Reshaping an antibody against a heterokaryon incompatibility domain protein

The surface this antibody covers is made of a charged loop, a short helix with the loop that follows it, and neighbouring strands that run out into a basic tail. It belongs to a heterokaryon incompatibility domain-containing protein from Mytilinidiales, and the sequence may be just one domain. Every structure and binding outcome here comes from computation, with nothing measured.

The target sequence: MAFKSENCTYQPLQEPMDFRLLKLLPGERKEIIVCSLAHSRLTSNPVYYAASYTWGAPGLFQEIELNGVVHAIQANLFDFLQQLRLADAAVTLWVDALCINQKDNLEKSIQVPLMGLIYSNANRFKINYNRRI

The starting antibody Fv: VH: DVQLQESGPSLVKPSQTLSLTCSVTGDPDFIFIWSWIRKFPGNRLEYMGYVKIIGSTYYNPSLKSRISITRDTSKNQYYLDLNSVTTEDTATYYCANDRFPYWGQGTLVTVSA VL: DIVLTQSPATLSVTPGNSVSLSCRASQSVDNYLHWYQQKSHESPRLLIKYASQLESGIPSRFRGRGRGTRFRLSINSVETEDFGMYFCQQDATTNFTFGGGTKLEIK

Predicted complex (target, then binder):
Amino acid sequence: MAFKSENCTYQPLQEPMDFRLLKLLPGERKEIIVCSLAHSRLTSNPVYYAASYTWGAPGLFQEIELNGVVHAIQANLFDFLQQLRLADAAVTLWVDALCINQKDNLEKSIQVPLMGLIYSNANRFKINYNRRI
Amino acid sequence: DVQLQESGPSLVKPSQTLSLTCSVTGDPDFIFIWSWIRKFPGNRLEYMGYVKIIGSTYYNPSLKSRISITRDTSKNQYYLDLNSVTTEDTATYYCANDRFPYWGQGTLVTVSA
Amino acid sequence: DIVLTQSPATLSVTPGNSVSLSCRASQSVDNYLHWYQQKSHESPRLLIKYASQLESGIPSRFRGRGRGTRFRLSINSVETEDFGMYFCQQDATTNFTFGGGTKLEIK
């Protein structure tokens, strides 16, 4: 059952309309960012924000905790999460870099075509982060 | 570039509500937090509170329930209401973001009978 | 609340000399400490972000350093345009706070 226990951040999605939502846990700015992933289904009409942003320049990474495991993310995504995070409440959101298992080509082939529907069903906001630091 | 401009009354009587508007031009989608800050006559700055792009707010506890910060996304404006003012609320009021360098010009509000 | 204590309250200097301004935090703010200048009749202007990063367009005679609870802003060879108020500000916690300011004035 638990074959990939050492890197079990991503459990397989079960159904074609399944996707993951990120829960950005509350915290102060100086505290490590803590997130969890949960499976959801587009047909259940979940409430979430979705972010579209430009991938940052390579080479600058920051660490977050994702499902209890330290995870390196690009600095512009880190800055985005840092600004969005609340002190006293979680934020439920969809971000392709974290919600899609980027190492799983089969999953990507199913999830990428769904992105239009994921965005259209979200309380979305647009991030056009074009800065290279 | 983002530009911020404060507007509202320059004179308010004690016990009234001070209401200010911040008008935002440029590309506000890169700014996640819009803030109100005031400067007292002795050059002391006070961070009053902010509203986030997702609509949540934070208020300085020293202002308790007297403060309200709201926004109208259709007009790219956000607002400060400060209830039950006293002469101690006389200050220059700025709207700003916490991502710098975007500060408004400031507007002096005098609370006097 | 994190209290930021700036010293000295007033600093008198002859142009051409160098100065150093202090900001002390009541608890660690890591590098979430920023420096502003406010000249008479102007809005505050960001000089230094994240303790040591010079903001674009700010002269290189300004330098910030520090981490945790103790921070300094240095101005090498003060020019007449540098006179005014200097504030430190932290955003390490939800309740953002300012220091009391240092007035830089001509001797």

Numbering is sequential along each chain. Antibody residues are marked HC (heavy chain) or LC (light chain), and unmarked residues are the target's.

At the start, the light chain holds the E28–K30 loop, with LC Y32 lying against R29 and K30 and LC D91 forming a salt bridge to R29. The heavy chain covers the greasier part, setting HC F32 against F80, Q83 and I127, and HC I54 against Y49, L84, L86 and F125.

What is modeled first is HC D29S/I33F/K52R, and it appears to impair binding. Originally HC K52, in CDR-H2, hydrogen bonds to the backbone of Q83 and R85 and lies along L86, while the other two residues, in CDR-H1, only graze the target. The variant has no reliable pose, so I cannot say which change is responsible. The starting design stays.

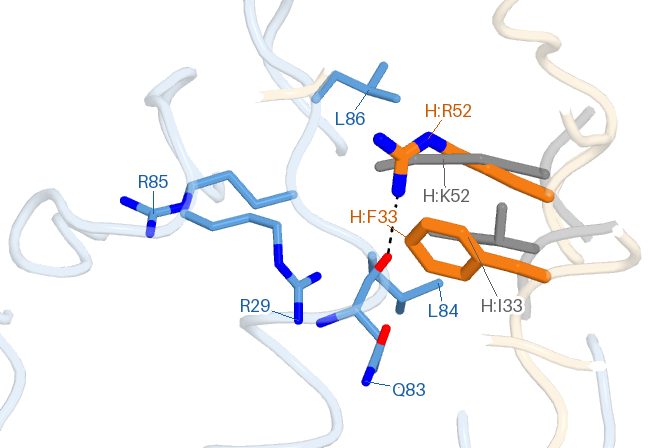
HC K52R and I33F near target R29, Q83, R85 and L86, with old side chains in gray, new ones in orange and target residues in blue. Throughout, dashed lines are the polar contacts of just the one model drawn; the description keeps to bonds found in a majority of the models.

The HC I33D variant's predicted binding outperforms the starting design. The isoleucine brushes R29 and Q83, and the aspartate brushes only Q83. Elsewhere, HC F30 settles against Q83 and HC S56 against L86, while HC K52 loses its bond to R85. A small acid may suit the neighbourhood of R29, though the direct contacts do not explain the gain. This becomes the best design so far.

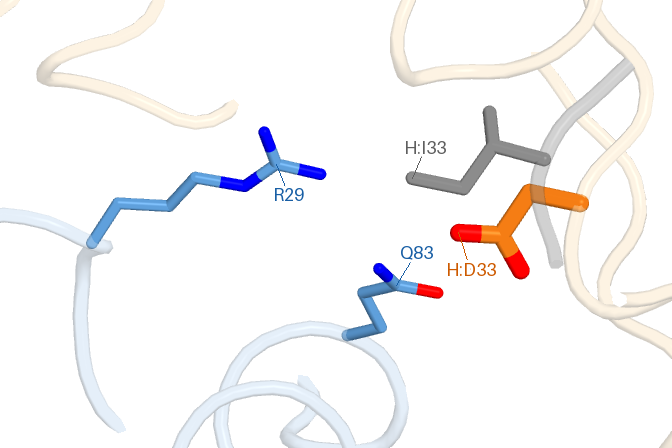
HC I33D beside target R29 and Q83.

My guess from the modeling is that HC F30E with LC A92H/T93Y greatly weakens binding. Beforehand, HC F30 rests on Q83, and in CDR-L3, LC A92 sits against K30 and LC T93 skims E28. No convincing pose emerges afterward. Two rings may crowd the target loop, but the lost phenylalanine could also matter. None of these changes is kept.

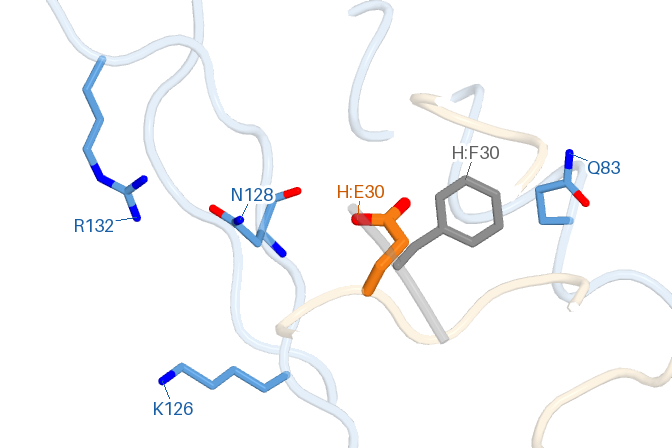
HC F30E with target Q83, K126, N128 and R132.

If the binder undergoes LC D30K/T93I, its complex is predicted to form more readily. In CDR-L1, LC D30 has no lasting contact, whereas the lysine lies against the target's K30 and hydrogen bonds to its backbone. LC I93 turns a glancing touch on E28 into packing against both E28 and K30. Charged side chains have hydrocarbon stems, and both new residues seem to use them. The pair is carried forward, although HC D98 loses its salt bridge to R29.

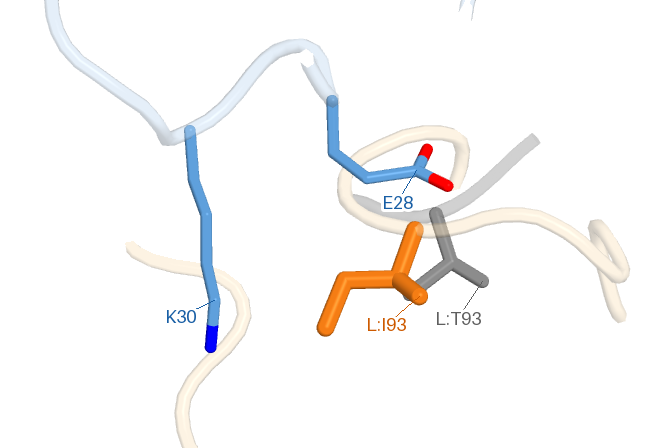
LC T93I beside target E28 and K30.

The change modeled next is LC A92L, which appears to impair binding severely. The alanine touches K30 and makes a backbone-to-backbone hydrogen bond with R29. Leucine contacts both residues, but that bond goes and the pose shifts. LC S28 also loses its bond to K30, and LC Y32 its bond to R29. I infer that a larger side chain here keeps the backbones from meeting. The alanine stays.

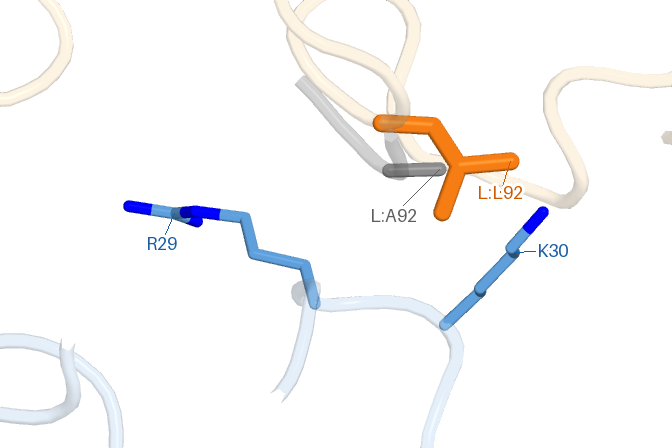
LC A92L beside target R29 and K30.

In predicted binding, the HC I31S plus LC T94R/F96Y variant outperforms the best design so far. LC T94 already hydrogen bonds to E28. Arginine keeps the bond made through the backbone, adds a salt bridge and lies against E28 and A87. LC Y96 just reaches R29, and HC position 31 has no stable contact either way. The new charge pair is the likeliest explanation, though it is not tested alone. All three changes are kept.

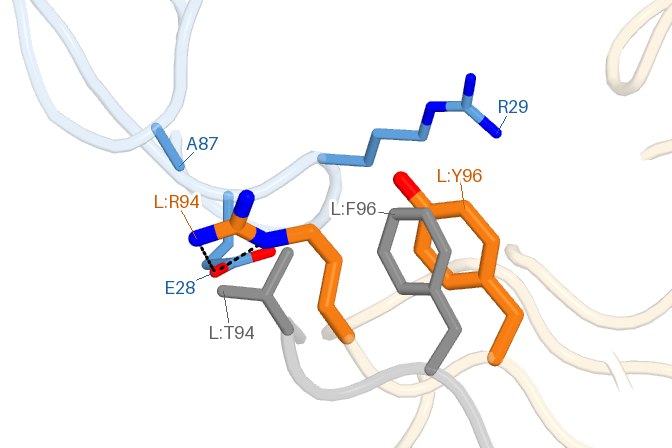
LC T94R and F96Y with target E28, R29 and A87.

From the model, my guess is that HC S56A/F100G/P101D leaves binding about unchanged. Alanine sits against L86 just as the serine does, so the hydroxyl seems dispensable. In CDR-H3, HC position 100 has no lasting contact as either residue, and HC P101D gives up only a faint touch on R132. The best design so far stands.

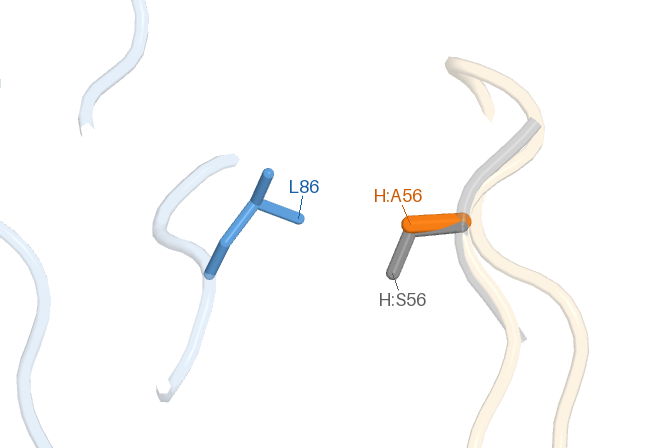
HC S56A beside target L86.

If the binder undergoes HC F30T alone, the complex is expected to form about as readily. By now the phenylalanine has no consistent partner, and threonine merely brushes Q83. The ring seems to contribute little in this background, and the change is not adopted.

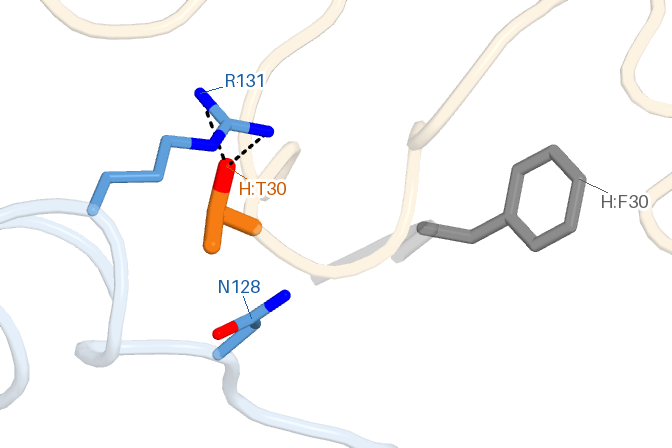
HC F30T with target N128 and R131, the old binder laid onto the new pose.

Modeled by itself, HC P101D appears to leave binding essentially unaffected. The proline's light contact with R132 goes, and the aspartate finds no partner. HC R99 comes to lie against R131, where added packing may be offset by like charges. The best design so far is unchanged.

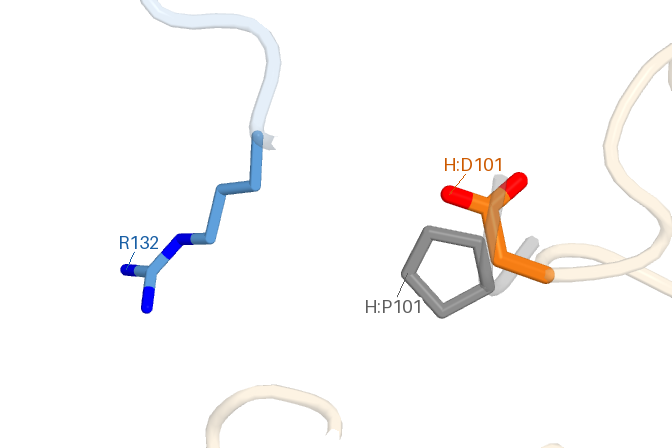
HC P101D near target R132.

The predicted binding of the HC D33E/P101L plus LC Y32D variant falls far below the best design so far. In that design, HC D33 now has a salt bridge to R29, and HC P101 grazes R132. LC Y32 lies across R29 and K30, hydrogen bonding to the R29 backbone and to Q82. The variant yields no dependable pose and is dropped. I suspect the loss of the tyrosine, whose reach and flat face aspartate lacks, but the longer acid at HC position 33 could contribute.

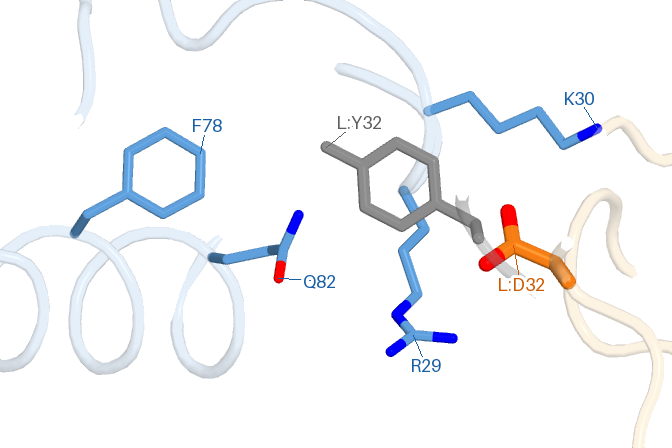
LC Y32D with target R29, K30, F78 and Q82.

My reading of the prediction is that HC D33R/Y102Q with LC S28Y weakens binding sharply. HC D33R replaces the salt bridge to R29 with two positive charges side by side, and HC Y102Q loses a hydrogen bond to R132. LC Y28 bonds to K30 through its backbone, where the serine only grazes it, but LC K30 loses its own bond there. Repulsion is a plausible part of the cost, and the variant is set aside.

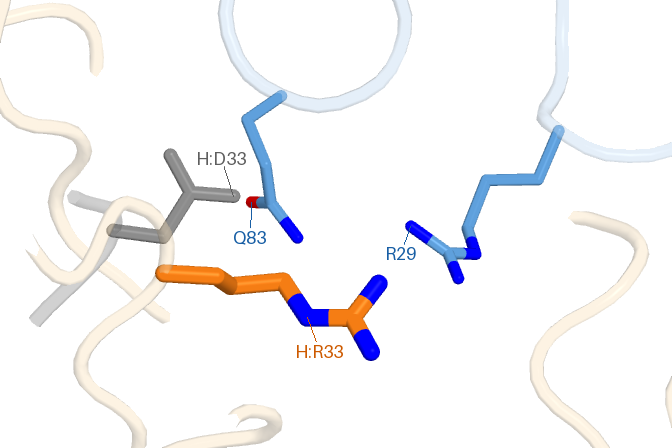
HC D33R beside target R29 and Q83.

If the binder undergoes HC P28N/K52F with LC S56Y, the complex is predicted to form less readily. HC position 28 and LC position 56 make no lasting contact before or after. HC F52 lies against Q83, L84 and L86 but cannot make the lysine's hydrogen bond to the Q83 backbone. HC I54 also loses L84, and HC S56 loses L86. The ring seems to take over its neighbours' contacts at the price of a polar anchor. These changes are not kept.

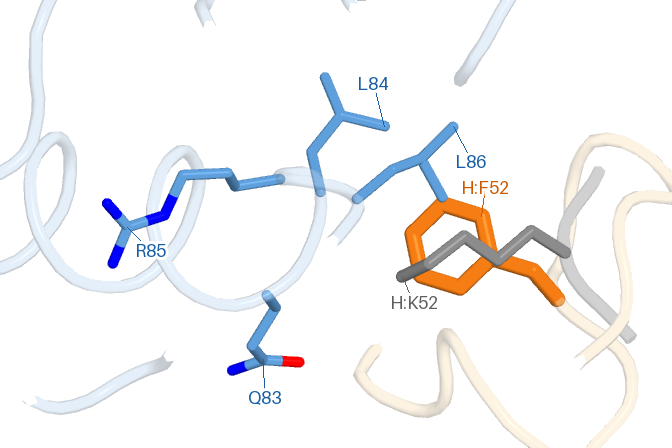
HC K52F with target Q83, L84, R85 and L86.

What is modeled in this case is HC S31I/R99D with LC A92R, and it appears to impair binding severely. HC S31 has no regular partner, but HC R99 pairs with D79 and rests on Q83, and LC A92 bonds backbone to backbone with R29 and K30. No trustworthy pose results. An acid facing D79 and renewed bulk at LC position 92 are both plausible causes. The best design so far stands.

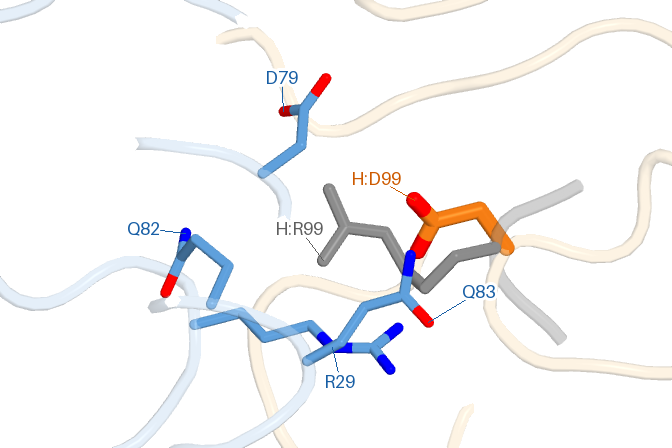
HC R99D with target R29, D79, Q82 and Q83, the variant laid onto the earlier design's pose.

The HC P28S/F30T/P101D variant is predicted to outperform the best design so far. The pose shifts, and HC T30, replacing an unengaged ring, lies against R131 and R132 and bonds to R132 through its backbone. HC D29 gains a salt bridge to K126 and a backbone pairing with N128. Neither HC S28 nor HC D101 holds the target. Since HC F30T and HC P101D are each neutral alone, the gain seems to need HC P28S or the combination. Perhaps removing that proline lets CDR-H1 settle along the tail. All three are carried forward.

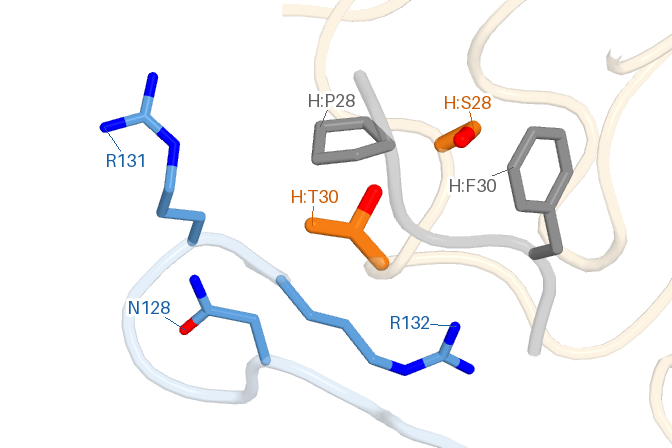
HC F30T and P28S with target N128, R131 and R132, the old binder laid onto the new pose.

My guess, on the computed evidence, is that HC D29L/T30N/R99D greatly weakens binding. HC L29 loses both K126 and N128, and HC N30 leaves the tail and only skims F125. HC D99 finds Q83 and a salt bridge to R131, but gives up the arginine's links to D79 and the I133 backbone. The pose shifts, and HC D27 loses its own salt bridge to R131. The new charge pair apparently cannot repay these losses, and the variant is dropped.

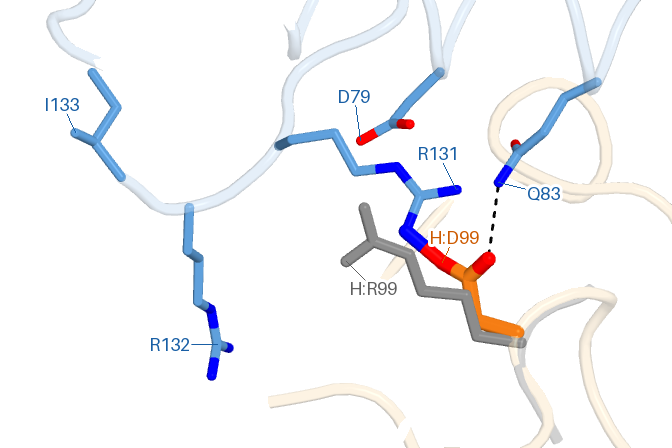
HC R99D with target D79, Q83, R131, R132 and I133.

If the binder undergoes LC Y32S, its complex is predicted to form far less readily. The tyrosine covers R29 and K30 and hydrogen bonds to the R29 backbone and Q82, while serine holds none of them. Even the heavy chain's grip on R131 and N128 loosens. A hydroxyl is evidently not enough without the ring that positions it, so the tyrosine stays.

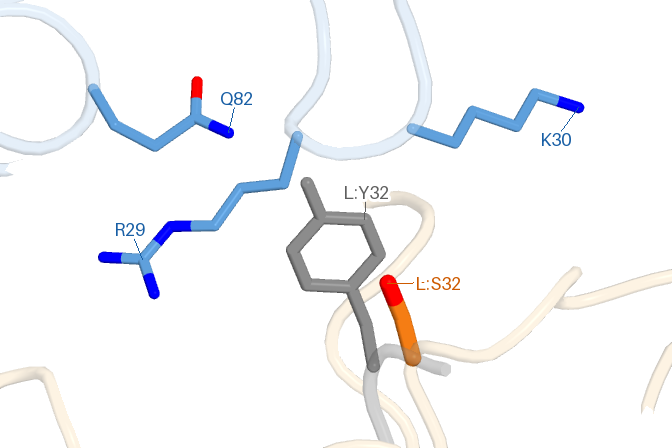
LC Y32S with target R29, K30 and Q82.

The best design overall carries HC P28S/F30T/I31S/I33D/P101D and LC D30K/T93I/T94R/F96Y. It has a confidently modeled interface and is predicted to bind far better than the start.

Its sequence: VH: DVQLQESGPSLVKPSQTLSLTCSVTGDSDTSFDWSWIRKFPGNRLEYMGYVKIIGSTYYNPSLKSRISITRDTSKNQYYLDLNSVTTEDTATYYCANDRFDYWGQGTLVTVSA VL: DIVLTQSPATLSVTPGNSVSLSCRASQSVKNYLHWYQQKSHESPRLLIKYASQLESGIPSRFRGRGRGTRFRLSINSVETEDFGMYFCQQDAIRNYTFGGGTKLEIK

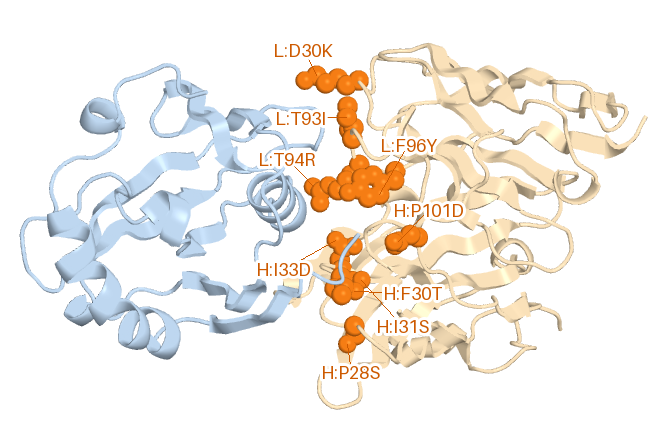
The whole final complex, with the target in pale blue, the binder in pale orange and side chains that differ from the start as orange spheres.

On the E28–K30 loop, the predictions favor a tyrosine at LC 32 and a small residue at LC 92, where the backbones meet. These have the clearest support, from single changes. Around them, the favored design has an acid at LC 91 for R29, an arginine at LC 94 for E28, and LC K30 and LC I93 along the stems of the loop's side chains.

Across the middle, the predictions favor an aromatic at HC 32 against F80, L84 and I127, with aliphatic side chains at HC 53 and 54 near F125, though these are never varied. A lysine at HC 52 reaches the Q83 backbone, and an arginine at HC 99 meets D79. Aspartate is preferred at HC 33, although it is not among the final design's main contacts. Along the basic end of the target, the models favor acids at HC 27, 29 and 98, facing R131, K126 and R132 respectively, with threonine at HC 30 alongside serine at HC 28.

The predictions argue against enlarging LC 92 or shrinking LC 32. Less directly, since these changes come with others, they also argue against reversing the charge at HC 33 or HC 99 and against replacing HC K52.